# Side-chain choices in a nanobody against an ArsR family regulator

The target is an ArsR family transcriptional regulator from Actinomycetes, possibly a single domain: MTETETLAPVAPLPTVLGALQDPVRLEMVRRLSNAGTAVRCGALYDVINKSTATHHFRILREAGIIERLVIDGHTCQRLRADDLESALPGVLPAIVDAANRASGD

The starting nanobody: EVQLVESGGGVVQPGGSLRLSCAASGFTFSEYRMSWVRQAPGKGPEWVSYIYQRGGYKRYADSVKGRFTISRDNSKNTLYLQMNSLRPEDTALYYCAKPYYDGYSGKDMLSSQGTLVTVSS

The predicted pose of the binder on its target:
Amino acid sequence: MTETETLAPVAPLPTVLGALQDPVRLEMVRRLSNAGTAVRCGALYDVINKSTATHHFRILREAGIIERLVIDGHTCQRLRADDLESALPGVLPAIVDAANRASGD
Amino acid sequence: EVQLVESGGGVVQPGGSLRLSCAASGFTFSEYRMSWVRQAPGKGPEWVSYIYQRGGYKRYADSVKGRFTISRDNSKNTLYLQMNSLRPEDTALYYCAKPYYDGYSGKDMLSSQGTLVTVSS
């Protein structure tokens, strides 16, 4: 298994929604949902720098939306879909479905 | 080598039930969201359902909600689809699918064979 941080609880709904209101973070979550597995950090953003991406990952992680993993020496992120559904039933699927429609998926 | 092998298809009357299985090998099954996709004659592929790694987050196409149940057993590397109240329009070749990431987009890798479900009087 890979190295992971101790997982924070999924945050209350307003905090989760605040984390997802940013277009960059929403796109990161959309990509993670579509991938269905852990994804290397660099595949979750295109035009921002690594420092900015790290800031966004921290916000998502502290809200309980993603978890950080190290797989074969590479830092990856994974969507905590099971935890989110347990804490906030129906919220993540509705948001991802809407985001996919907006991007043409 | 990644392998996905479906079983459990067959011929059944409307209102009947079938349980499909998908045996997975060649990858760490518990690390992937898994899906069922079906293709009816003369139509393109239709997503049916998916289930996340621990089985707590599931989604269904509107056409099957309330009738189909997806599940998984990570100790047996097996994905299931319980299909109840089957209708003629459920007739299709059913495939299980694993996420496949090519560095740019998430796609599903379908099995090569599928299992045929025929619902007819």

The site includes the target's Ser33 and the loop around Gly36, the acidic residues Asp82, Asp83, Glu85 and Asp97, and a nonpolar patch formed by Leu79, Ala81, Leu92 and Pro93. Numbering is sequential along each chain, without an antibody scheme. All structures here are computed, and every verdict on binding is a prediction from the modeled interface, not a measurement.

## Round 1: Position 99

The binder receives asparagine in place of Pro99, which rests against target Gly36. The change is predicted to be tolerated, with no clear gain, so proline stays. Asparagine hydrogen-bonds to the backbone of target Ala35, but binder Tyr101 leaves target Val39, and the effects may cancel.

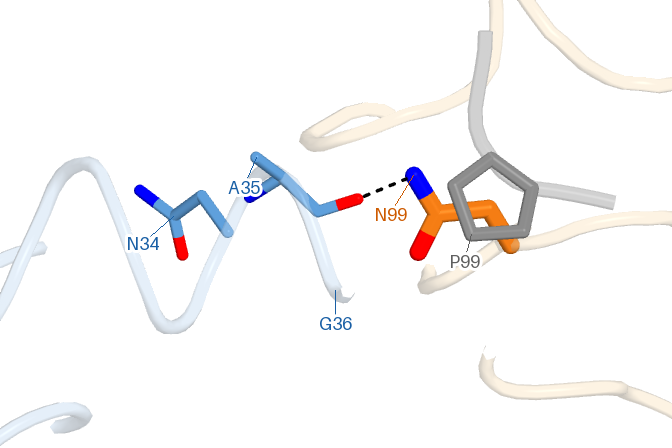
Asparagine (orange) in place of Pro99 (gray), with target Asn34, Ala35 and Gly36 (blue). Here and below, any dashes link polar atoms that lie close in one sampled model; the text follows the consensus of the predictions, so the two can differ.

## Round 2: Position 56

Leucine goes in place of Gly56, whose backbone hydrogen-bonds to target Asp82. The variant scores far above the start and becomes the best design so far. Leucine keeps that bond and lies against target Asp82, Glu85 and Ser86, probably covering surface that glycine leaves bare. The pose also shifts, bringing binder Tyr50 into hydrogen bonding with target Ser33.

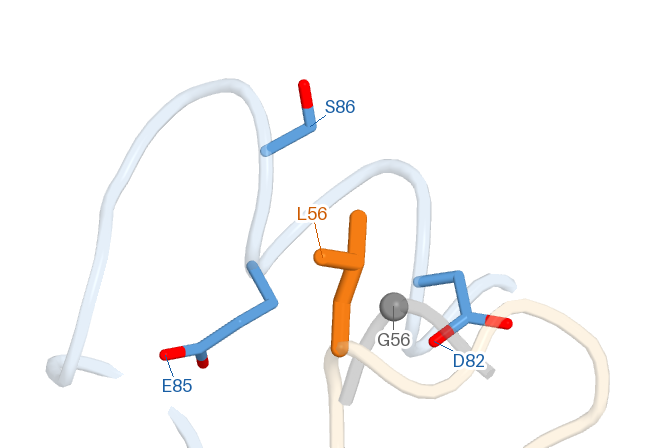
Leucine in place of Gly56, with target Asp82, Glu85 and Ser86.

## Round 3: Position 57

Isoleucine is tried in place of Tyr57, which contacts target Ala81, Leu92 and Pro93 and hydrogen-bonds to Ser33 and, through its backbone, Asp82. This is predicted to be severely damaging. No reliable bound arrangement emerges; perhaps a short, branched chain cannot span the patch as a ring does.

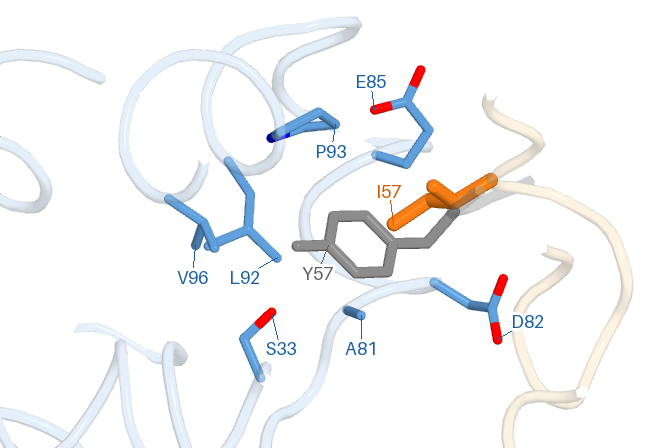
Isoleucine in place of Tyr57, with target Ser33, Ala81, Leu92 and Pro93.

## Round 4: Position 57

Phenylalanine in place of Tyr57 removes the hydroxyl that bonds to target Ser33. It scores below the best design so far. The ring still meets the nonpolar patch, but the pose moves and binder Tyr50 also loses contacts with target Ser33. The hydroxyl may help hold the binder's orientation.

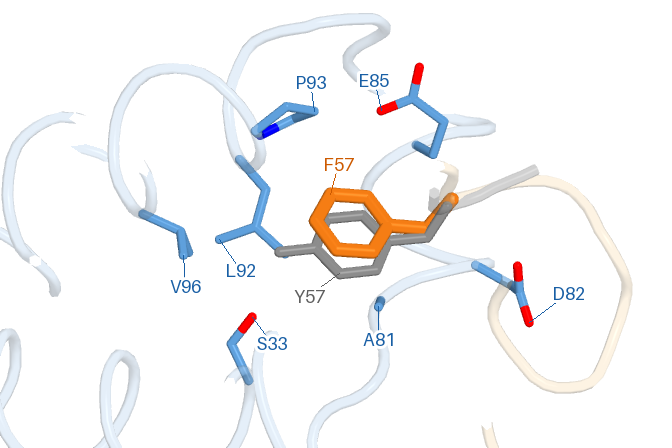
Phenylalanine in place of Tyr57, with target Ser33, Ala81, Leu92 and Pro93.

## Round 5: Position 103

Next comes aspartate in place of Gly103, whose backbone hydrogen-bonds to target Arg40. The result is about level with the best design so far, and glycine stays. Aspartate only grazes target Thr37 and Ala38, suggesting that the Arg40 bond is dispensable here.

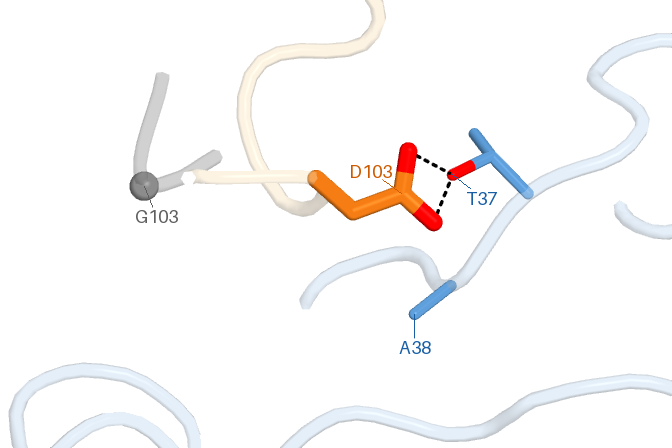
Aspartate in place of Gly103, with target Thr37 and Ala38 and the old binder overlaid on the new pose.

## Round 6: Position 57

Lysine in place of Tyr57 exchanges the ring on the target's nonpolar patch for a flexible, charged chain. The variant scores far below the best design so far. It cannot be placed with confidence, plausibly because it lacks the ring's broad surface and its charge is costly to bury.

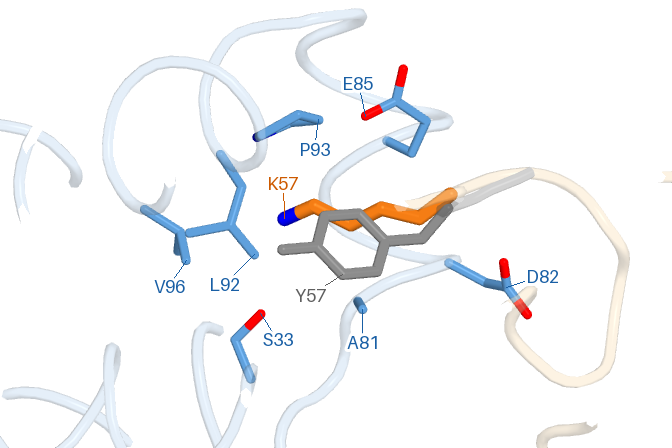
Lysine in place of Tyr57, overlaid on the earlier pose, with target Ala81, Leu92 and Pro93.

## Round 7: Position 54

Methionine stands in place of Arg54, which forms salt bridges with target Asp82 and Asp83. The change is predicted to be damaging. Packing and a backbone hydrogen bond to Asp82 survive, which points to the missing charge as the cause.

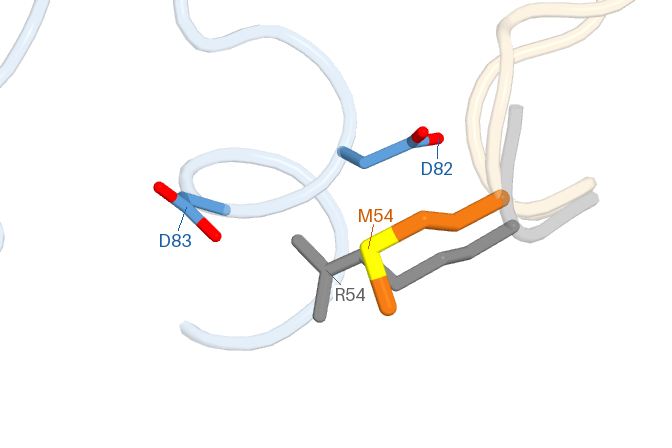
Methionine in place of Arg54, with target Asp82 and Asp83.

## Round 8: Position 103

Proline in place of Gly103 alters the backbone that bonds to target Arg40. This scores below the best design so far. Proline meets target Ile71 and gives up the bond. Since aspartate loses it without penalty, proline's rigidity is the likelier problem.

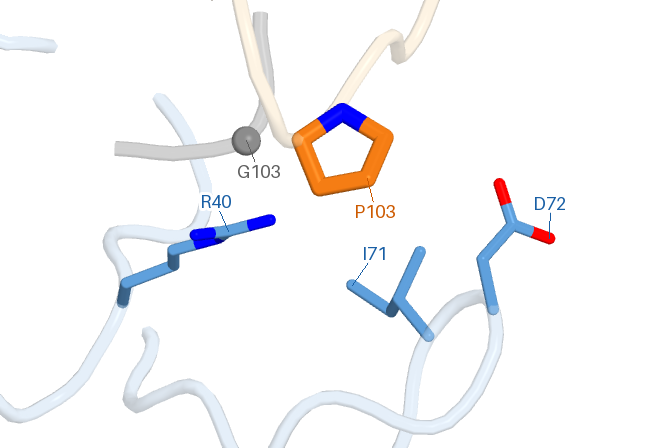
Proline in place of Gly103, with target Arg40, Ile71 and Asp72.

## Round 9: Position 55

The binder takes tyrosine in place of Gly55, which only brushes target Asp82. The predicted damage is large. Tyrosine adds almost no contact, while the pose shifts and binder Tyr50 loses contacts with target Ser33. The loop may need a backbone shape that favors glycine.

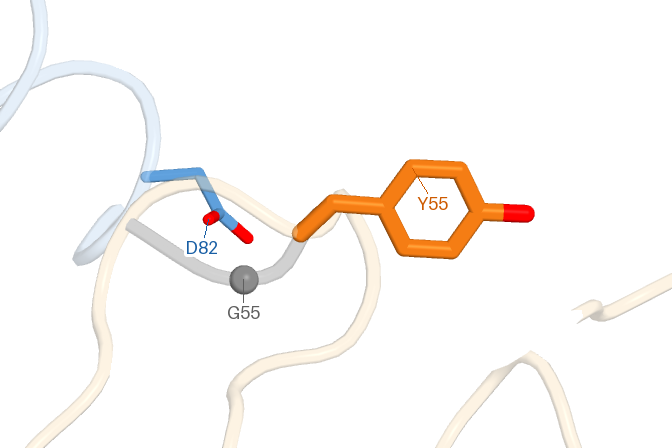
Tyrosine in place of Gly55, with target Asp82.

## Round 10: Position 54

Lysine in place of Arg54 keeps a positive charge where arginine pairs with target Asp82 and Asp83. It scores below the best design so far. Lysine forms a salt bridge only with Asp83; arginine's broad guanidinium group seems better shaped to reach both.

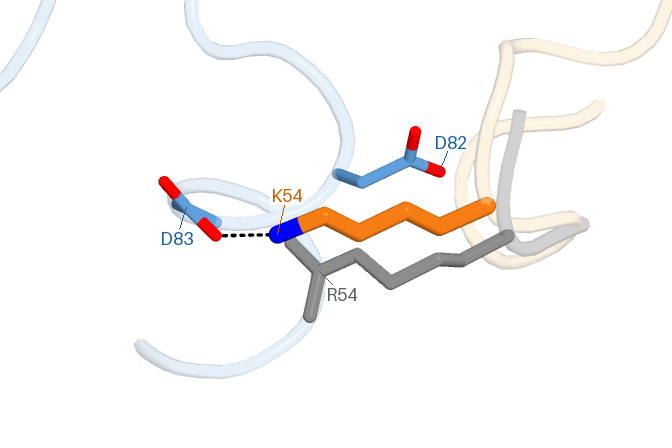
Lysine in place of Arg54, with target Asp82 and Asp83.

## Round 11: Position 55

Lysine goes in place of Gly55, at the fringe of target Asp82. The change is predicted to be strongly damaging. No dependable pose is found despite the nearby opposite charge, again consistent with a loop that needs glycine.

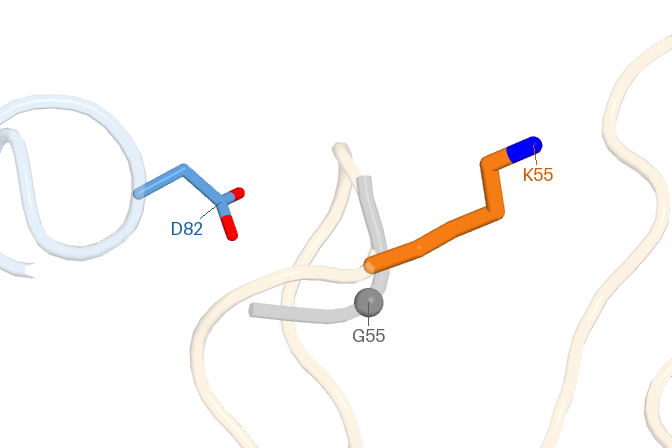
Lysine in place of Gly55, with target Asp82.

## Round 12: Position 54

Serine is tried in place of Arg54, the partner of target Asp82 and Asp83. The variant scores far below the best design so far. Serine hydrogen-bonds to Asp82, but the salt bridges vanish, as does the backbone bond from binder Leu56. Losing both charge and reach probably explains the size of the drop.

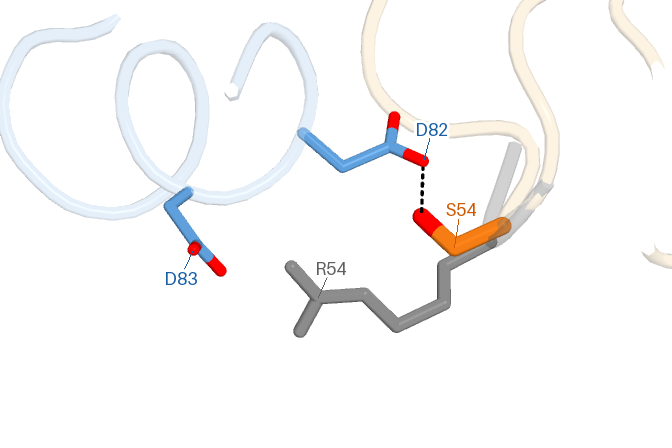
Serine in place of Arg54, with target Asp82 and Asp83.

## Round 13: Position 56

Glutamate comes in place of Leu56, which lies against target Asp82, Glu85 and Ser86. This is predicted to be highly damaging. Glutamate keeps only the Asp82 contacts, and the acidic surface likely repels it.

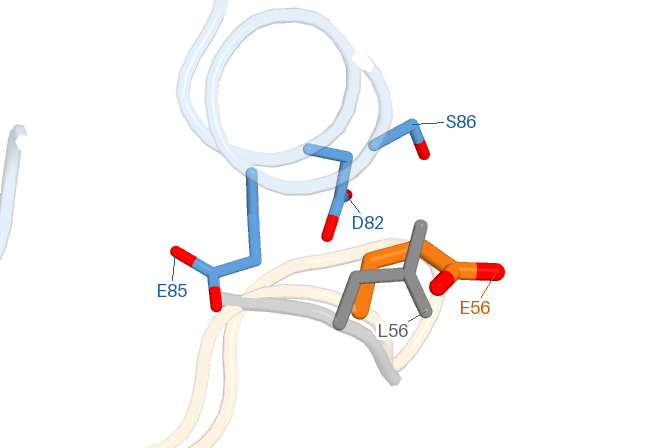
Glutamate in place of Leu56, with target Asp82, Glu85 and Ser86.

## Round 14: Position 99

Histidine goes in place of Pro99, now in faint contact with target Thr37. It scores far below the best design so far. Histidine finds no lasting partner, and binder Tyr50 loses its packing against target Ser33. These contacts do not readily explain so large a drop.

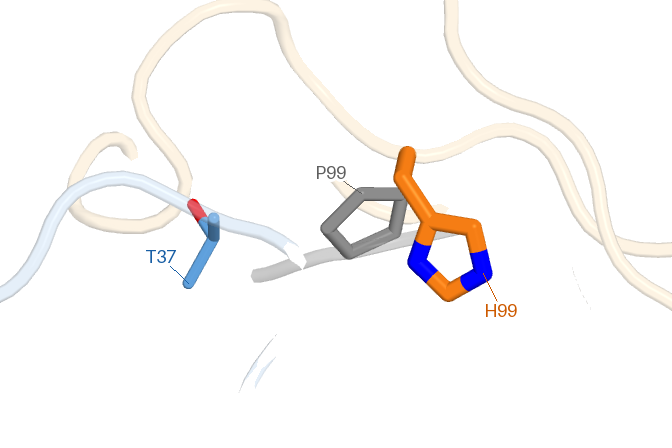
Histidine in place of Pro99, with target Thr37.

## Round 15: Position 52

Serine in place of Tyr52 removes a ring that touches target Gly36, Ala81 and Asp82. The change is predicted to be advantageous and is carried forward with Leu56. Serine hydrogen-bonds to Asp82, although binder Tyr50 and Tyr57 each give up a hydrogen bond. A small donor may suit this carboxylate better than a bulky ring.

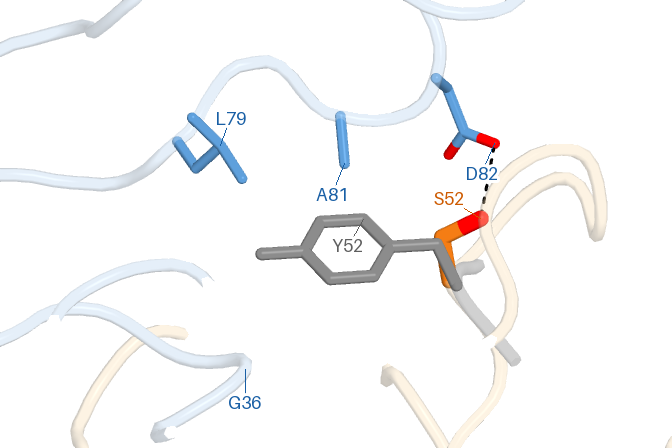
Serine in place of Tyr52, with target Gly36, Leu79, Ala81 and Asp82.

## Round 16: Position 52

Aspartate is put in place of Ser52, the new partner of target Asp82. The result scores far below the best design so far. Its pose is uncertain, but repulsion between neighboring carboxylates is a likely cause.

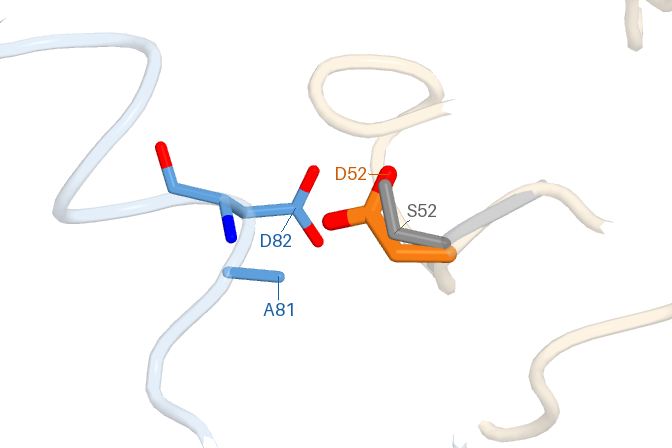
Aspartate in place of Ser52, overlaid on the earlier pose, with target Ala81 and Asp82.

## Round 17: Position 103

Proline returns in place of Gly103, which in the Ser52 design just skims target Thr37, Ala38 and Ile71. It is predicted to be damaging here too. Light contact with Ala38 and Ile71 remains, so restricted backbone geometry is again the more plausible reason.

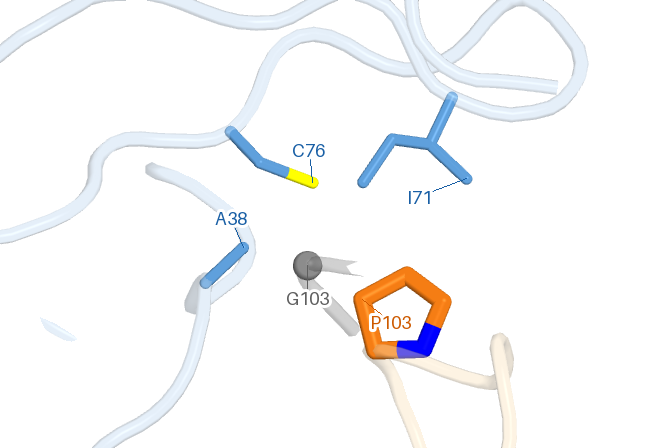
Proline in place of Gly103, with target Ala38, Ile71 and Cys76 and the old binder overlaid on the new pose.

## Round 18: Position 106

Tyrosine goes in place of Gly106, which has no consistent contact with the target. The variant scores above the best design so far and replaces it. The ring settles against target Thr37, Ala38 and Ile71, while binder Tyr101 reaches Ile71 and binder Gly103 regains its bond to target Arg40. The wider interface probably accounts for the gain.

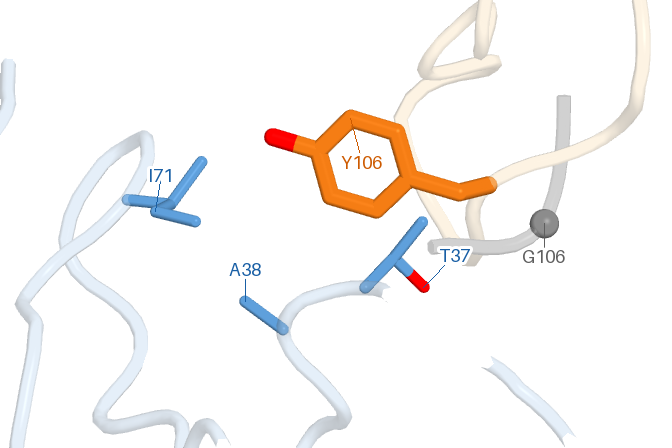
Tyrosine in place of Gly106, with target Thr37, Ala38 and Ile71.

## Round 19: Position 50

Isoleucine stands in place of Tyr50, which contacts target Ser33 and Gly36 and hydrogen-bonds to the Ser33 backbone. The change is predicted to be severely damaging, so tyrosine stays. Isoleucine scarcely reaches Gly36, and binder Tyr57 and Tyr106 lose some packing, suggesting that Tyr50 braces the wider interface.

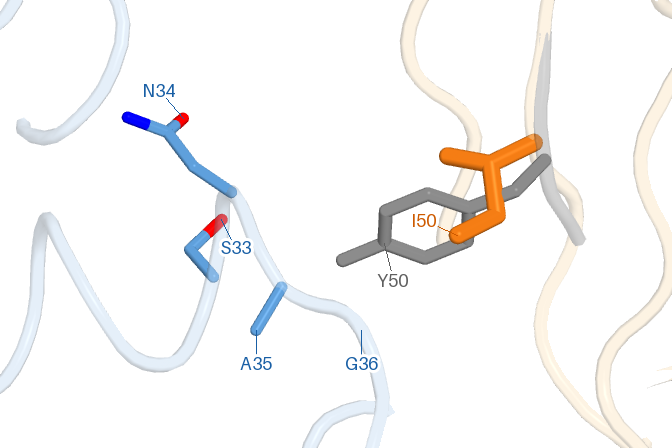
Isoleucine in place of Tyr50, with target Ser33 through Gly36.

## What the target asks of a binder

The best design overall: EVQLVESGGGVVQPGGSLRLSCAASGFTFSEYRMSWVRQAPGKGPEWVSYISQRGLYKRYADSVKGRFTISRDNSKNTLYLQMNSLRPEDTALYYCAKPYYDGYSYKDMLSSQGTLVTVSS

It carries serine in place of Tyr52, leucine in place of Gly56 and tyrosine in place of Gly106. It scores far above the start, with a confidently predicted interface.

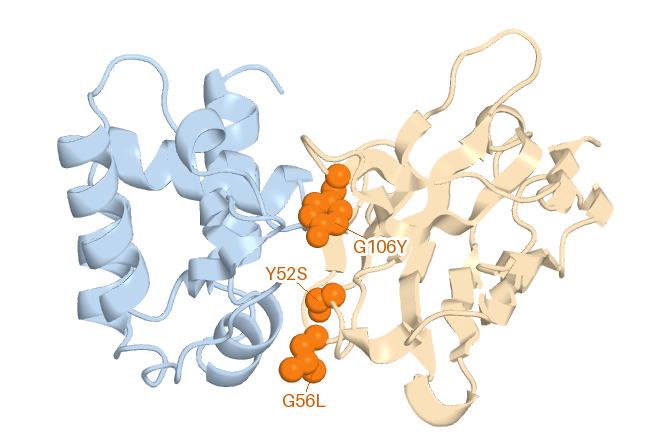
The final complex, with the target pale blue, the binder pale orange and side chains that differ from the start as orange spheres.

The predictions favor a binder loop organized around target Asp82: a small hydrogen-bond donor at 52, arginine at 54 to pair with both aspartates, glycine at 55 and nonpolar leucine at 56. They also favor tyrosines at binder positions 50 and 57, which combine packing with hydrogen bonds to target Ser33, and at 106, against target Thr37, Ala38 and Ile71. Binder Arg59 and Lys65 form modeled salt bridges with target Asp97, though no round tests them.

The same predictions argue against negative charge at binder positions 52 and 56, large side chains at 55, loss of the ring at 50 or 57, histidine at 99 and proline at 103.